Tuning a minibinder against a CPXCG motif-containing protein

The target is a CPXCG motif-containing cysteine-rich protein from the Bacteroidota/Chlorobiota group.

Target sequence: MNEREICRVCGYISDIPIWDDFGDAIIDEDCSCCGVQWGVQDTSLEEIRRRRSIWLENGGGWVWPAIEPEDWDPTEQLVNIPKKFR

Starting binder: DFLSFLSERDRRRVERRAEKNPGAYSEFERETEGMSKEEVIELAKEKMEEIRKEEGYDRKLWNFYSFILKVLLSN

Predicted starting complex, target first:
Amino acid sequence: MNEREICRVCGYISDIPIWDDFGDAIIDEDCSCCGVQWGVQDTSLEEIRRRRSIWLENGGGWVWPAIEPEDWDPTEQLVNIPKKFR
Amino acid sequence: DFLSFLSERDRRRVERRAEKNPGAYSEFERETEGMSKEEVIELAKEKMEEIRKEEGYDRKLWNFYSFILKVLLSN
């Protein structure tokens, strides 16, 4: 699994790299699942954990319900988060 | 082509994804030729359903189509 393609907040697996080799965001987009703005709202472990907690408190769903998988369980995706961002 | 339904910004975002998924993009572009926006939306949903039926489904390919669906619904 390529860490550069993974949302650090929710474990969403992007179909393109989010992060470069230096750990900086290389796309100016929001995560389709948790809504975090990559490279802006996830720049420290404290912010990552705060955003994750809010997202989970709200049910761990997708900010775009029309693309949320049927019978969605956020724990399936949390396992993708690299250990250093957990 | 379905890119004509999208803003210039969203078109470029889809094209960036096409570079990483050239086979899937080329197939989708061919399949959607002549379709209305609503027909393209429904086809994207069908692709996502097909992918998810498999155990351990290809999340990257699923998210390629989920992104296309998201931008279509936003335009």

Every structure and outcome here comes from computed predictions, not measurements.

Is K20Y+N21F+W62Y+S66A predicted to be favourable or unfavourable for binding? Result: strongly favourable, and this mutant becomes the running best. In the binder's first helix, Tyr20 keeps lysine's contact with target Ile16 and adds Pro17, plausibly because a ring suits these nonpolar neighbours. In the following loop, Phe21 rests against target Asp15, where asparagine made a hydrogen bond. In the fourth helix, Tyr62 keeps target Pro69 but lets go of target Trp62, while Ala66 stays against target Ile67. No single swap can take the credit.

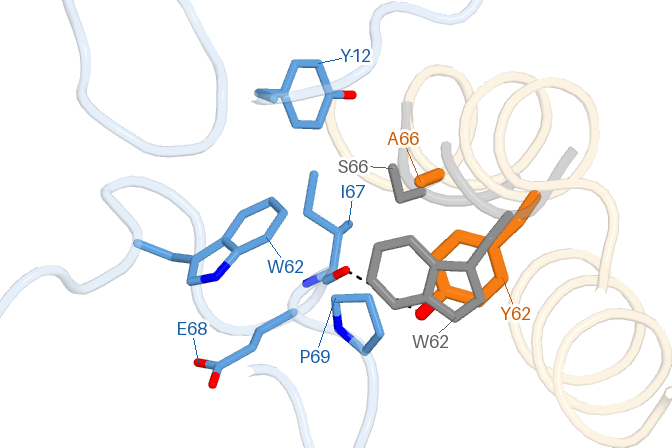
W62Y and S66A near target Trp62, Ile67 and Pro69, with old side chains gray, new ones orange and target residues blue. These views use one predicted model apiece and draw its polar contacts as dashes; a bond that most other predictions lack is treated as absent in the text.

In which direction does K60R push predicted binding? Result: nowhere much. This fourth-helix position keeps its positive charge and its salt bridge to target Glu5, while trading contact with Asp15 for Ile13. The running best keeps Lys60.

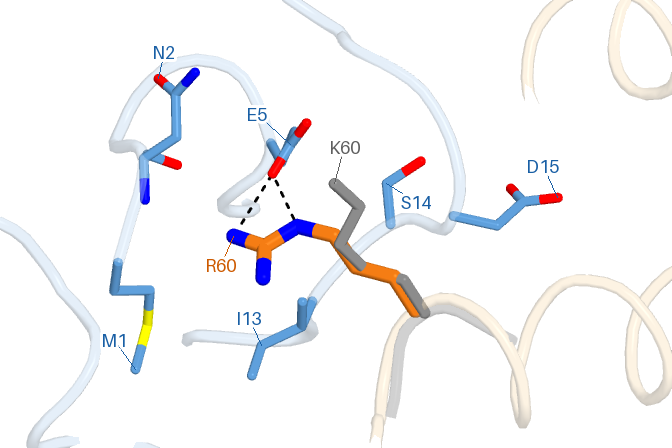
K60R near target Glu5, Ile13 and Asp15.

Would F67H count as affinity-maturing in the model? Result: no, affinity stays flat. Either ring only grazes target Asp15 and Glu29 from the fourth helix. Binder Arg13 loses its salt bridge to Glu29 and gains a hydrogen bond to the target's Asp28 backbone, with no apparent net cost.

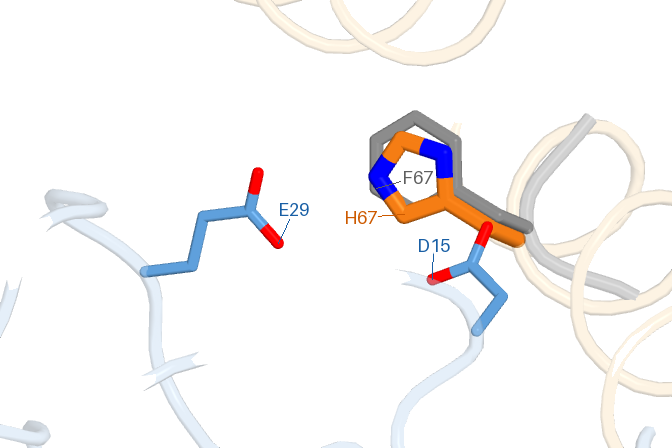
F67H beside target Asp15 and Glu29.

Does R13K+N63H+L69M+K70P look favourable or unfavourable for modelled binding? Result: strongly unfavourable. Lys13 lacks arginine's salt bridge to target Glu29, and Pro70 lacks lysine's hydrogen bond to target Ser32. His63 still bonds to the target's Ile13 backbone, and Met69 still meets target Ile67. Proline is a natural suspect, since it disrupts backbone hydrogen bonding well inside the fourth helix.

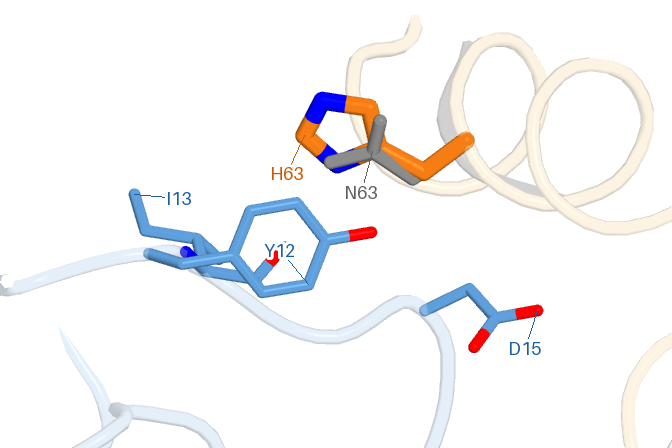
N63H near target Tyr12, Ile13 and Asp15.

Which way does R17F+F64Y+L69V+K70G move predicted binding? Result: sharply downward, with no reliable placement on the target. Phe17 cannot make arginine's salt bridges to target Asp15 and Glu29, and Gly70 has no side chain to reach Ser32 or Trp64. Glycine and valine are also poorer helix formers than the residues they replace, which may contribute.

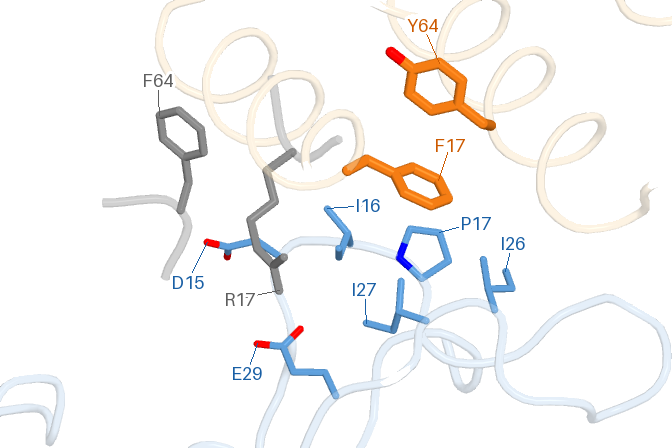
R17F and F64Y near target Asp15, Ile16 and Glu29.

Is R17Q+Y62R+L69P+K70R expected to mature affinity? Result: no, it erodes it severely, and the binding arrangement is again uncertain. The mutant removes the charge facing target Asp15 and Glu29, and the ring against target Pro69. It also replaces the leucine against target Ile67 with a proline that could distort the helix.

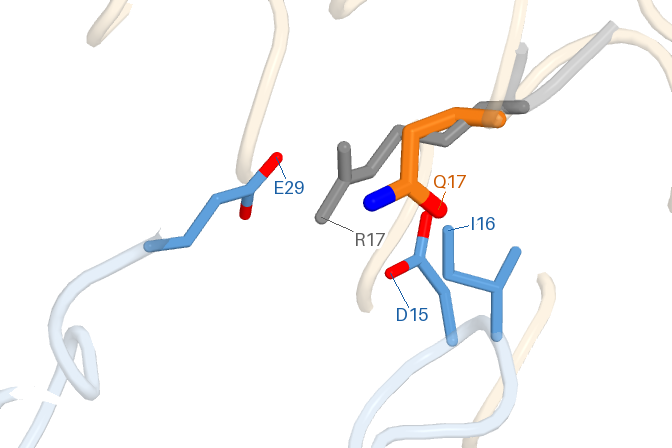
R17Q overlaid on the earlier design's pose, near target Asp15, Ile16 and Glu29.

Is R59V favourable or unfavourable for predicted binding? Result: favourable, and it joins the running best. Early in the fourth helix, both side chains touch target Ile13, and a compact hydrophobic one may suit it better than a long charged one. Binder Arg52 also exchanges its salt bridge with target Glu70 for a hydrogen bond to that residue's backbone.

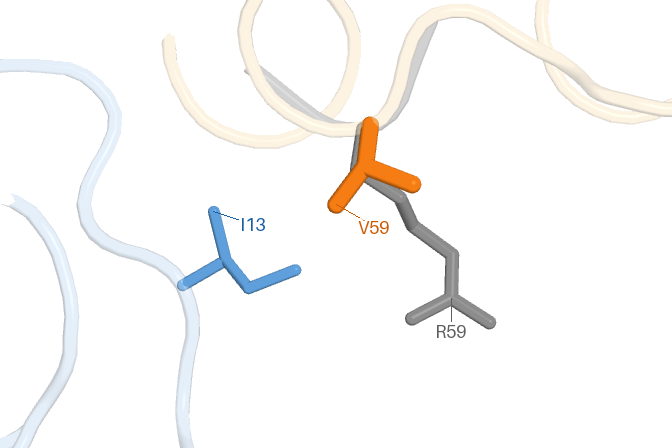
R59V beside target Ile13.

Where does K60H take modelled binding? Result: it stays about level. Histidine replaces the salt bridge to target Glu5 with a hydrogen bond, keeps Asp15 and adds Ile13. A full positive charge seems optional here, though Lys60 stays in the running best.

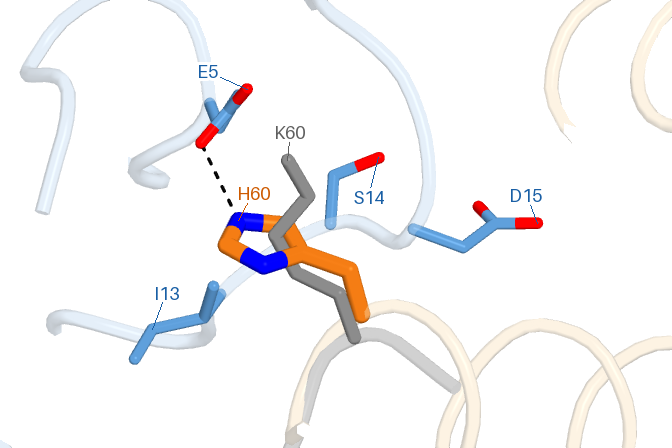
K60H near target Glu5, Ile13 and Asp15.

Would V59P be considered affinity-maturing in the prediction? Result: yes, it matures affinity and is carried forward. Proline still lies against target Ile13, while binder Arg52, in the third helix, now rests against target Pro69 and Glu70. Proline is often comfortable at the start of a helix, so its rigidity may help position this segment.

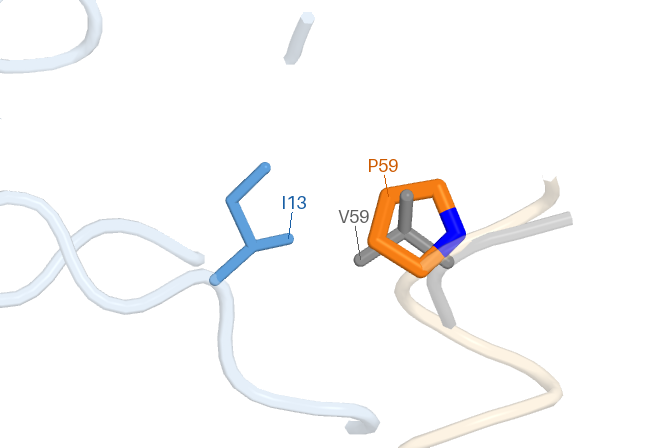
V59P beside target Ile13.

Is R16Y+Y20M+R52H+Y62V expected to help or hurt binding? Result: it hurts. Tyr16 loses arginine's contact with target Ile27 and its hydrogen bond to the Ile26 backbone, and Met20 loses target Ile16. His52 and Val62 both lose target Pro69, along with the hydrogen bonds to the target backbone at Glu70 and Ile67, respectively. Thinner contact on both patches probably explains the decline.

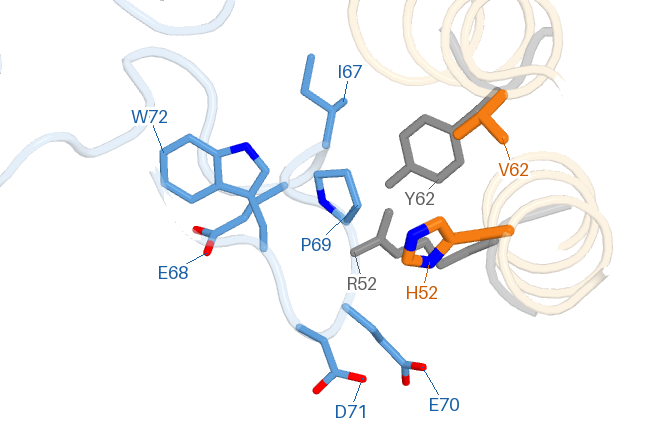
R52H and Y62V near target Ile67, Pro69 and Glu70.

In which direction does R17S push computed binding? Result: neither, to any real extent. Serine gives up the salt bridges to target Asp15 and Glu29 but hydrogen-bonds to Asp15. Binder Arg16 picks up a salt bridge to Glu29, perhaps compensating. Losing Arg17 alone therefore seems unlikely to explain the earlier collapses.

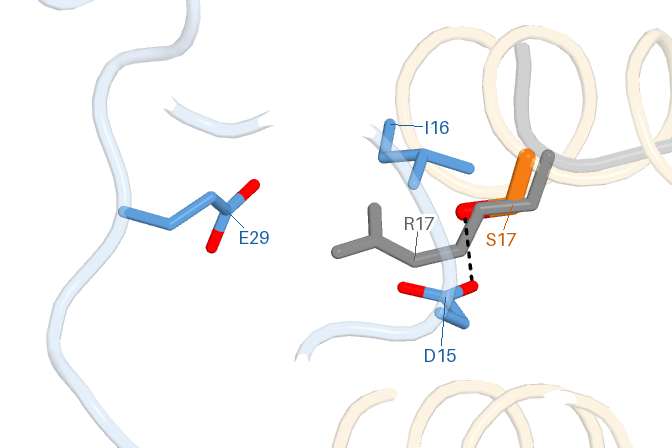
R17S near target Asp15, Ile16 and Glu29.

Does F21Y+F64L+K70S+L73N mature predicted affinity? Result: no, it erodes it greatly. Tyr21 adds a hydrogen bond to the target's Asp15 backbone, and Leu64 remains at the fringe. Ser70 still touches target Trp64 but no longer bonds to Ser32, and Asn73 loses leucine's light contact with Trp64. Smaller, polar side chains may cover that tryptophan poorly.

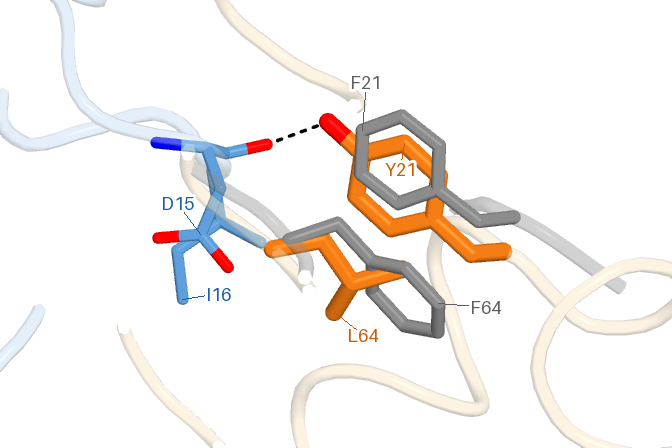
F21Y and F64L near target Asp15 and Ile16.

Is R13Q+K60H+N63F+S74L favourable or unfavourable in the model? Result: unfavourable. Phe63 spreads across target Tyr12, Trp62, Ile67 and Pro69, and Leu74 settles on target Trp64. But Phe63 cannot hydrogen-bond to the target's Ile13 backbone, and Gln13 drops the salt bridge to Glu29. K60H was neutral alone, so these polar losses may outweigh the added packing.

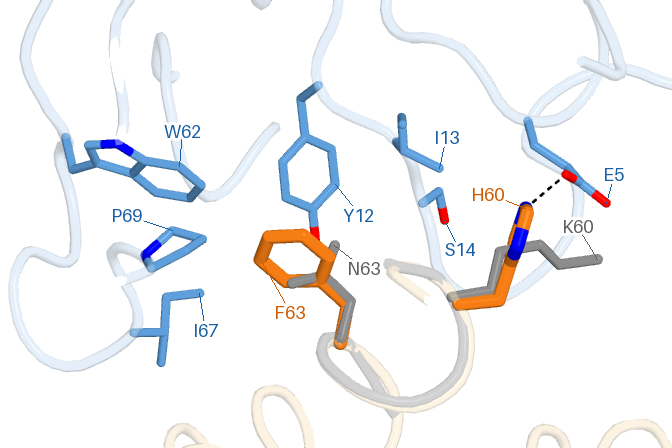
N63F and K60H near target Glu5, Tyr12, Ile13, Trp62, Ile67 and Pro69.

Which way does L73A shift predicted binding? Result: it stays put. Near the binder's end, leucine only brushes target Trp64 and Ala66, so trimming it removes little.

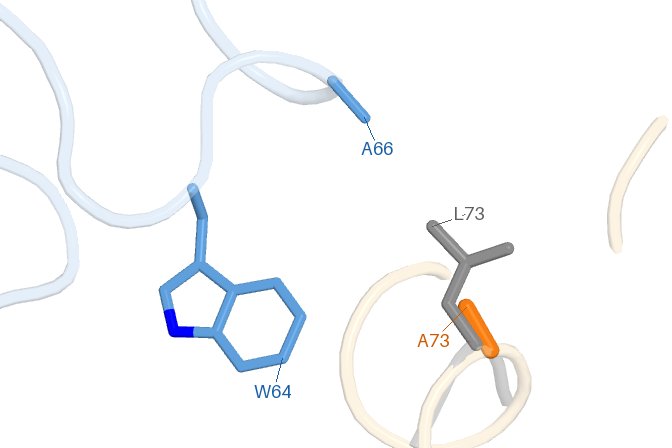
L73A near target Trp64 and Ala66.

Would S74A be an affinity-maturing swap in the model? Result: no, affinity stays flat. Both small side chains merely skim target Trp64, and the hydroxyl appears to contribute little.

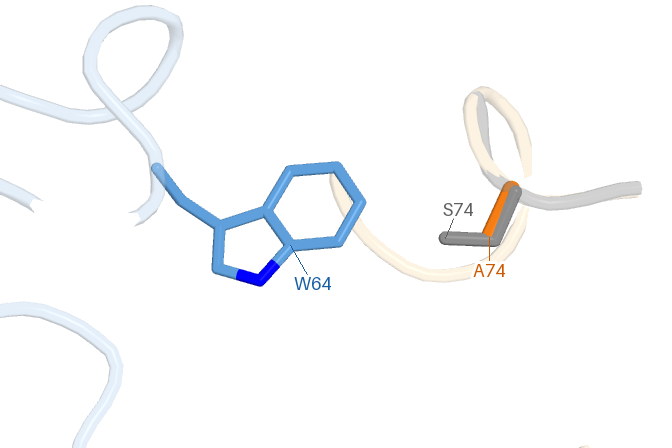
S74A beside target Trp64.

Is F21Y+F67M+K70H+L73A predicted to be favourable or unfavourable? Result: unfavourable. Tyr21 again bonds to the target's Asp15 backbone, Met67 stays peripheral, and His70 keeps both the Ser32 hydrogen bond and the Trp64 contact. Binder Arg9 even gains salt bridges to target Asp28 and Asp30. However, binder Arg16 loses target Ile26 and Ile27, and binder Ala66 loses Ile67. The contacts point to no clear culprit.

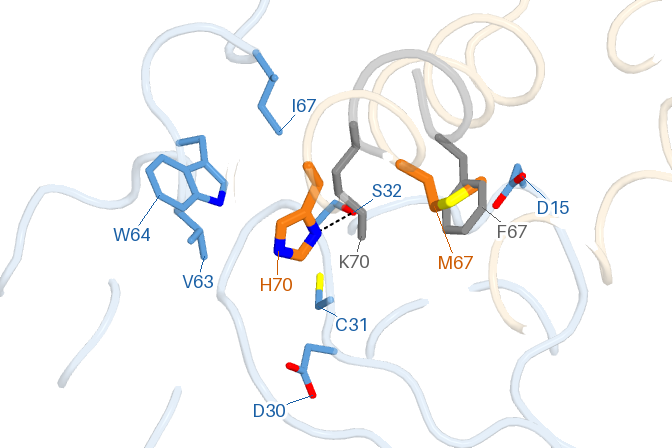
K70H and F67M near target Asp15, Ser32 and Trp64.

In which direction does Y65F push modelled binding? Result: nowhere noticeable. Neither ring makes lasting contact with the target from this fourth-helix position, so the hydroxyl has no evident interface role.

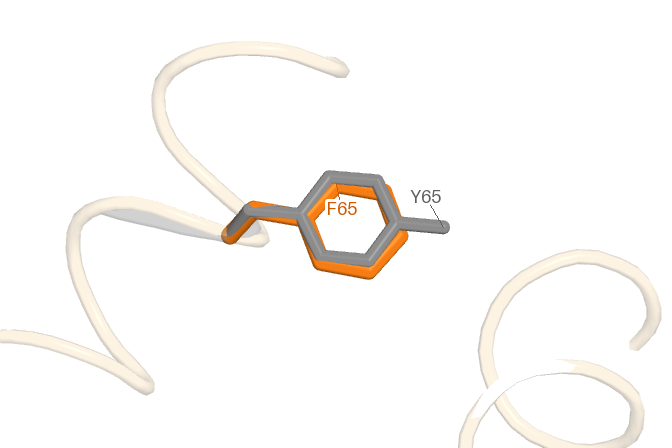
Y65F, with no target residue close enough to draw.

Is F21L+K60F+F64Y+L69R expected to mature affinity? Result: no, it erodes it badly, leaving no dependable model of the complex. Phe60 can offer target Glu5 neither a salt bridge nor a side-chain hydrogen bond, and Arg69 puts a charge where leucine met target Ile67. Either could matter, as could the swaps at 21 and 64, which both adjoined target Asp15.

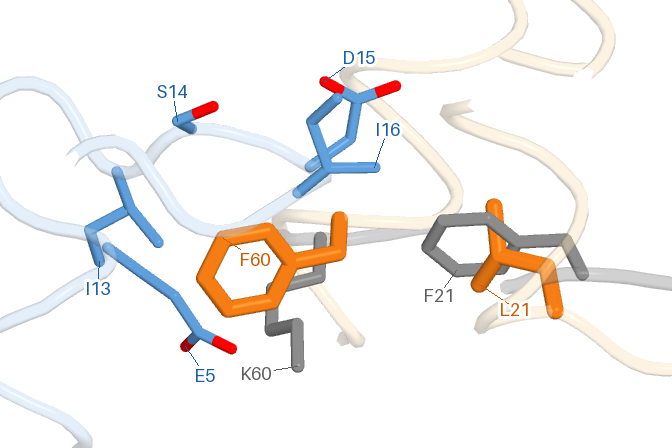
K60F and F21L overlaid on the earlier design's pose, near target Glu5, Ile13, Asp15 and Ile16.

Is I51V favourable or unfavourable for predicted binding? Result: neither; it looks neutral. This third-helix position has no consistent target contact with either side chain. Binder Leu69 slips off target Ile67, as in several other neutral mutants, suggesting that this contact is dispensable.

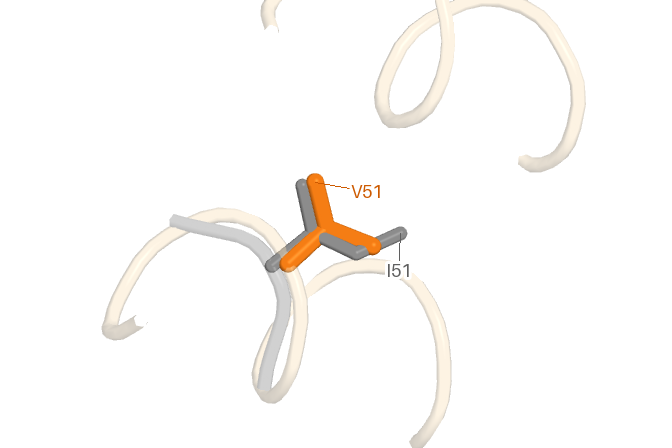
I51V, with no target residue close enough to draw.

The best design overall is the starting binder with K20Y+N21F+R59P+W62Y+S66A. It is predicted to bind far better than the start, with a confidently modelled interface.

Final binder: DFLSFLSERDRRRVERRAEYFPGAYSEFERETEGMSKEEVIELAKEKMEEIRKEEGYDPKLYNFYAFILKVLLSN

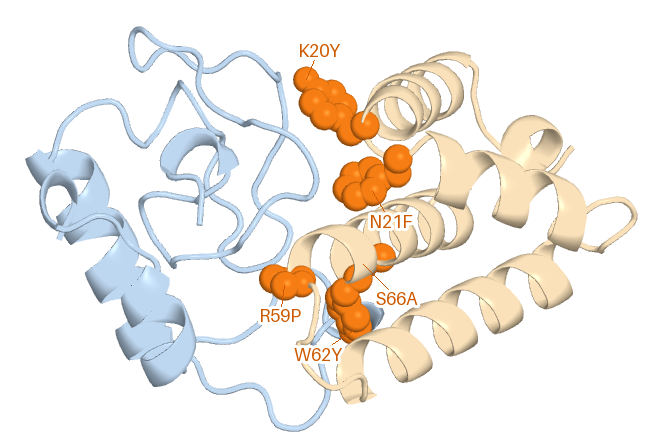
The final complex, with the target pale blue, the binder pale orange and the changed side chains as orange spheres.

So what does this target want? The predictions favor nonpolar packing on its exposed isoleucines and prolines, supported by polar contacts. Binder position 59 gives the clearest lesson: against target Ile13, valine beats arginine and proline beats valine. Tyr20 over target Ile16 and Pro17, Phe21 against Asp15, Tyr62 on Pro69 and a small Ala66 against Ile67 are favored as a set. Binder Met48 and Leu69 add hydrophobic cover on Ile67.

Around that packing, the predictions favor keeping side chains that hydrogen-bond to the target backbone: Arg16 to Ile26, Arg52 to Glu70, Tyr62 to Ile67 and Asn63 to Ile13. Binder Arg13 and Arg17 complement the acidic Asp15 and Glu29 patch, although serine serves at 17. Position 60 accepts lysine, arginine or histidine as a partner for target Glu5. Conservative or trimming swaps at binder positions 51, 65, 73 and 74 change little, as does histidine at 67.

The predictions argue for caution with Lys70, which reaches target Ser32 and Trp64, and with Leu69. Every mutant altering either fares worse, though always with other swaps present. With the same caveat, they discourage proline or glycine deep in the fourth helix, and trading backbone hydrogen bonds for hydrophobic bulk.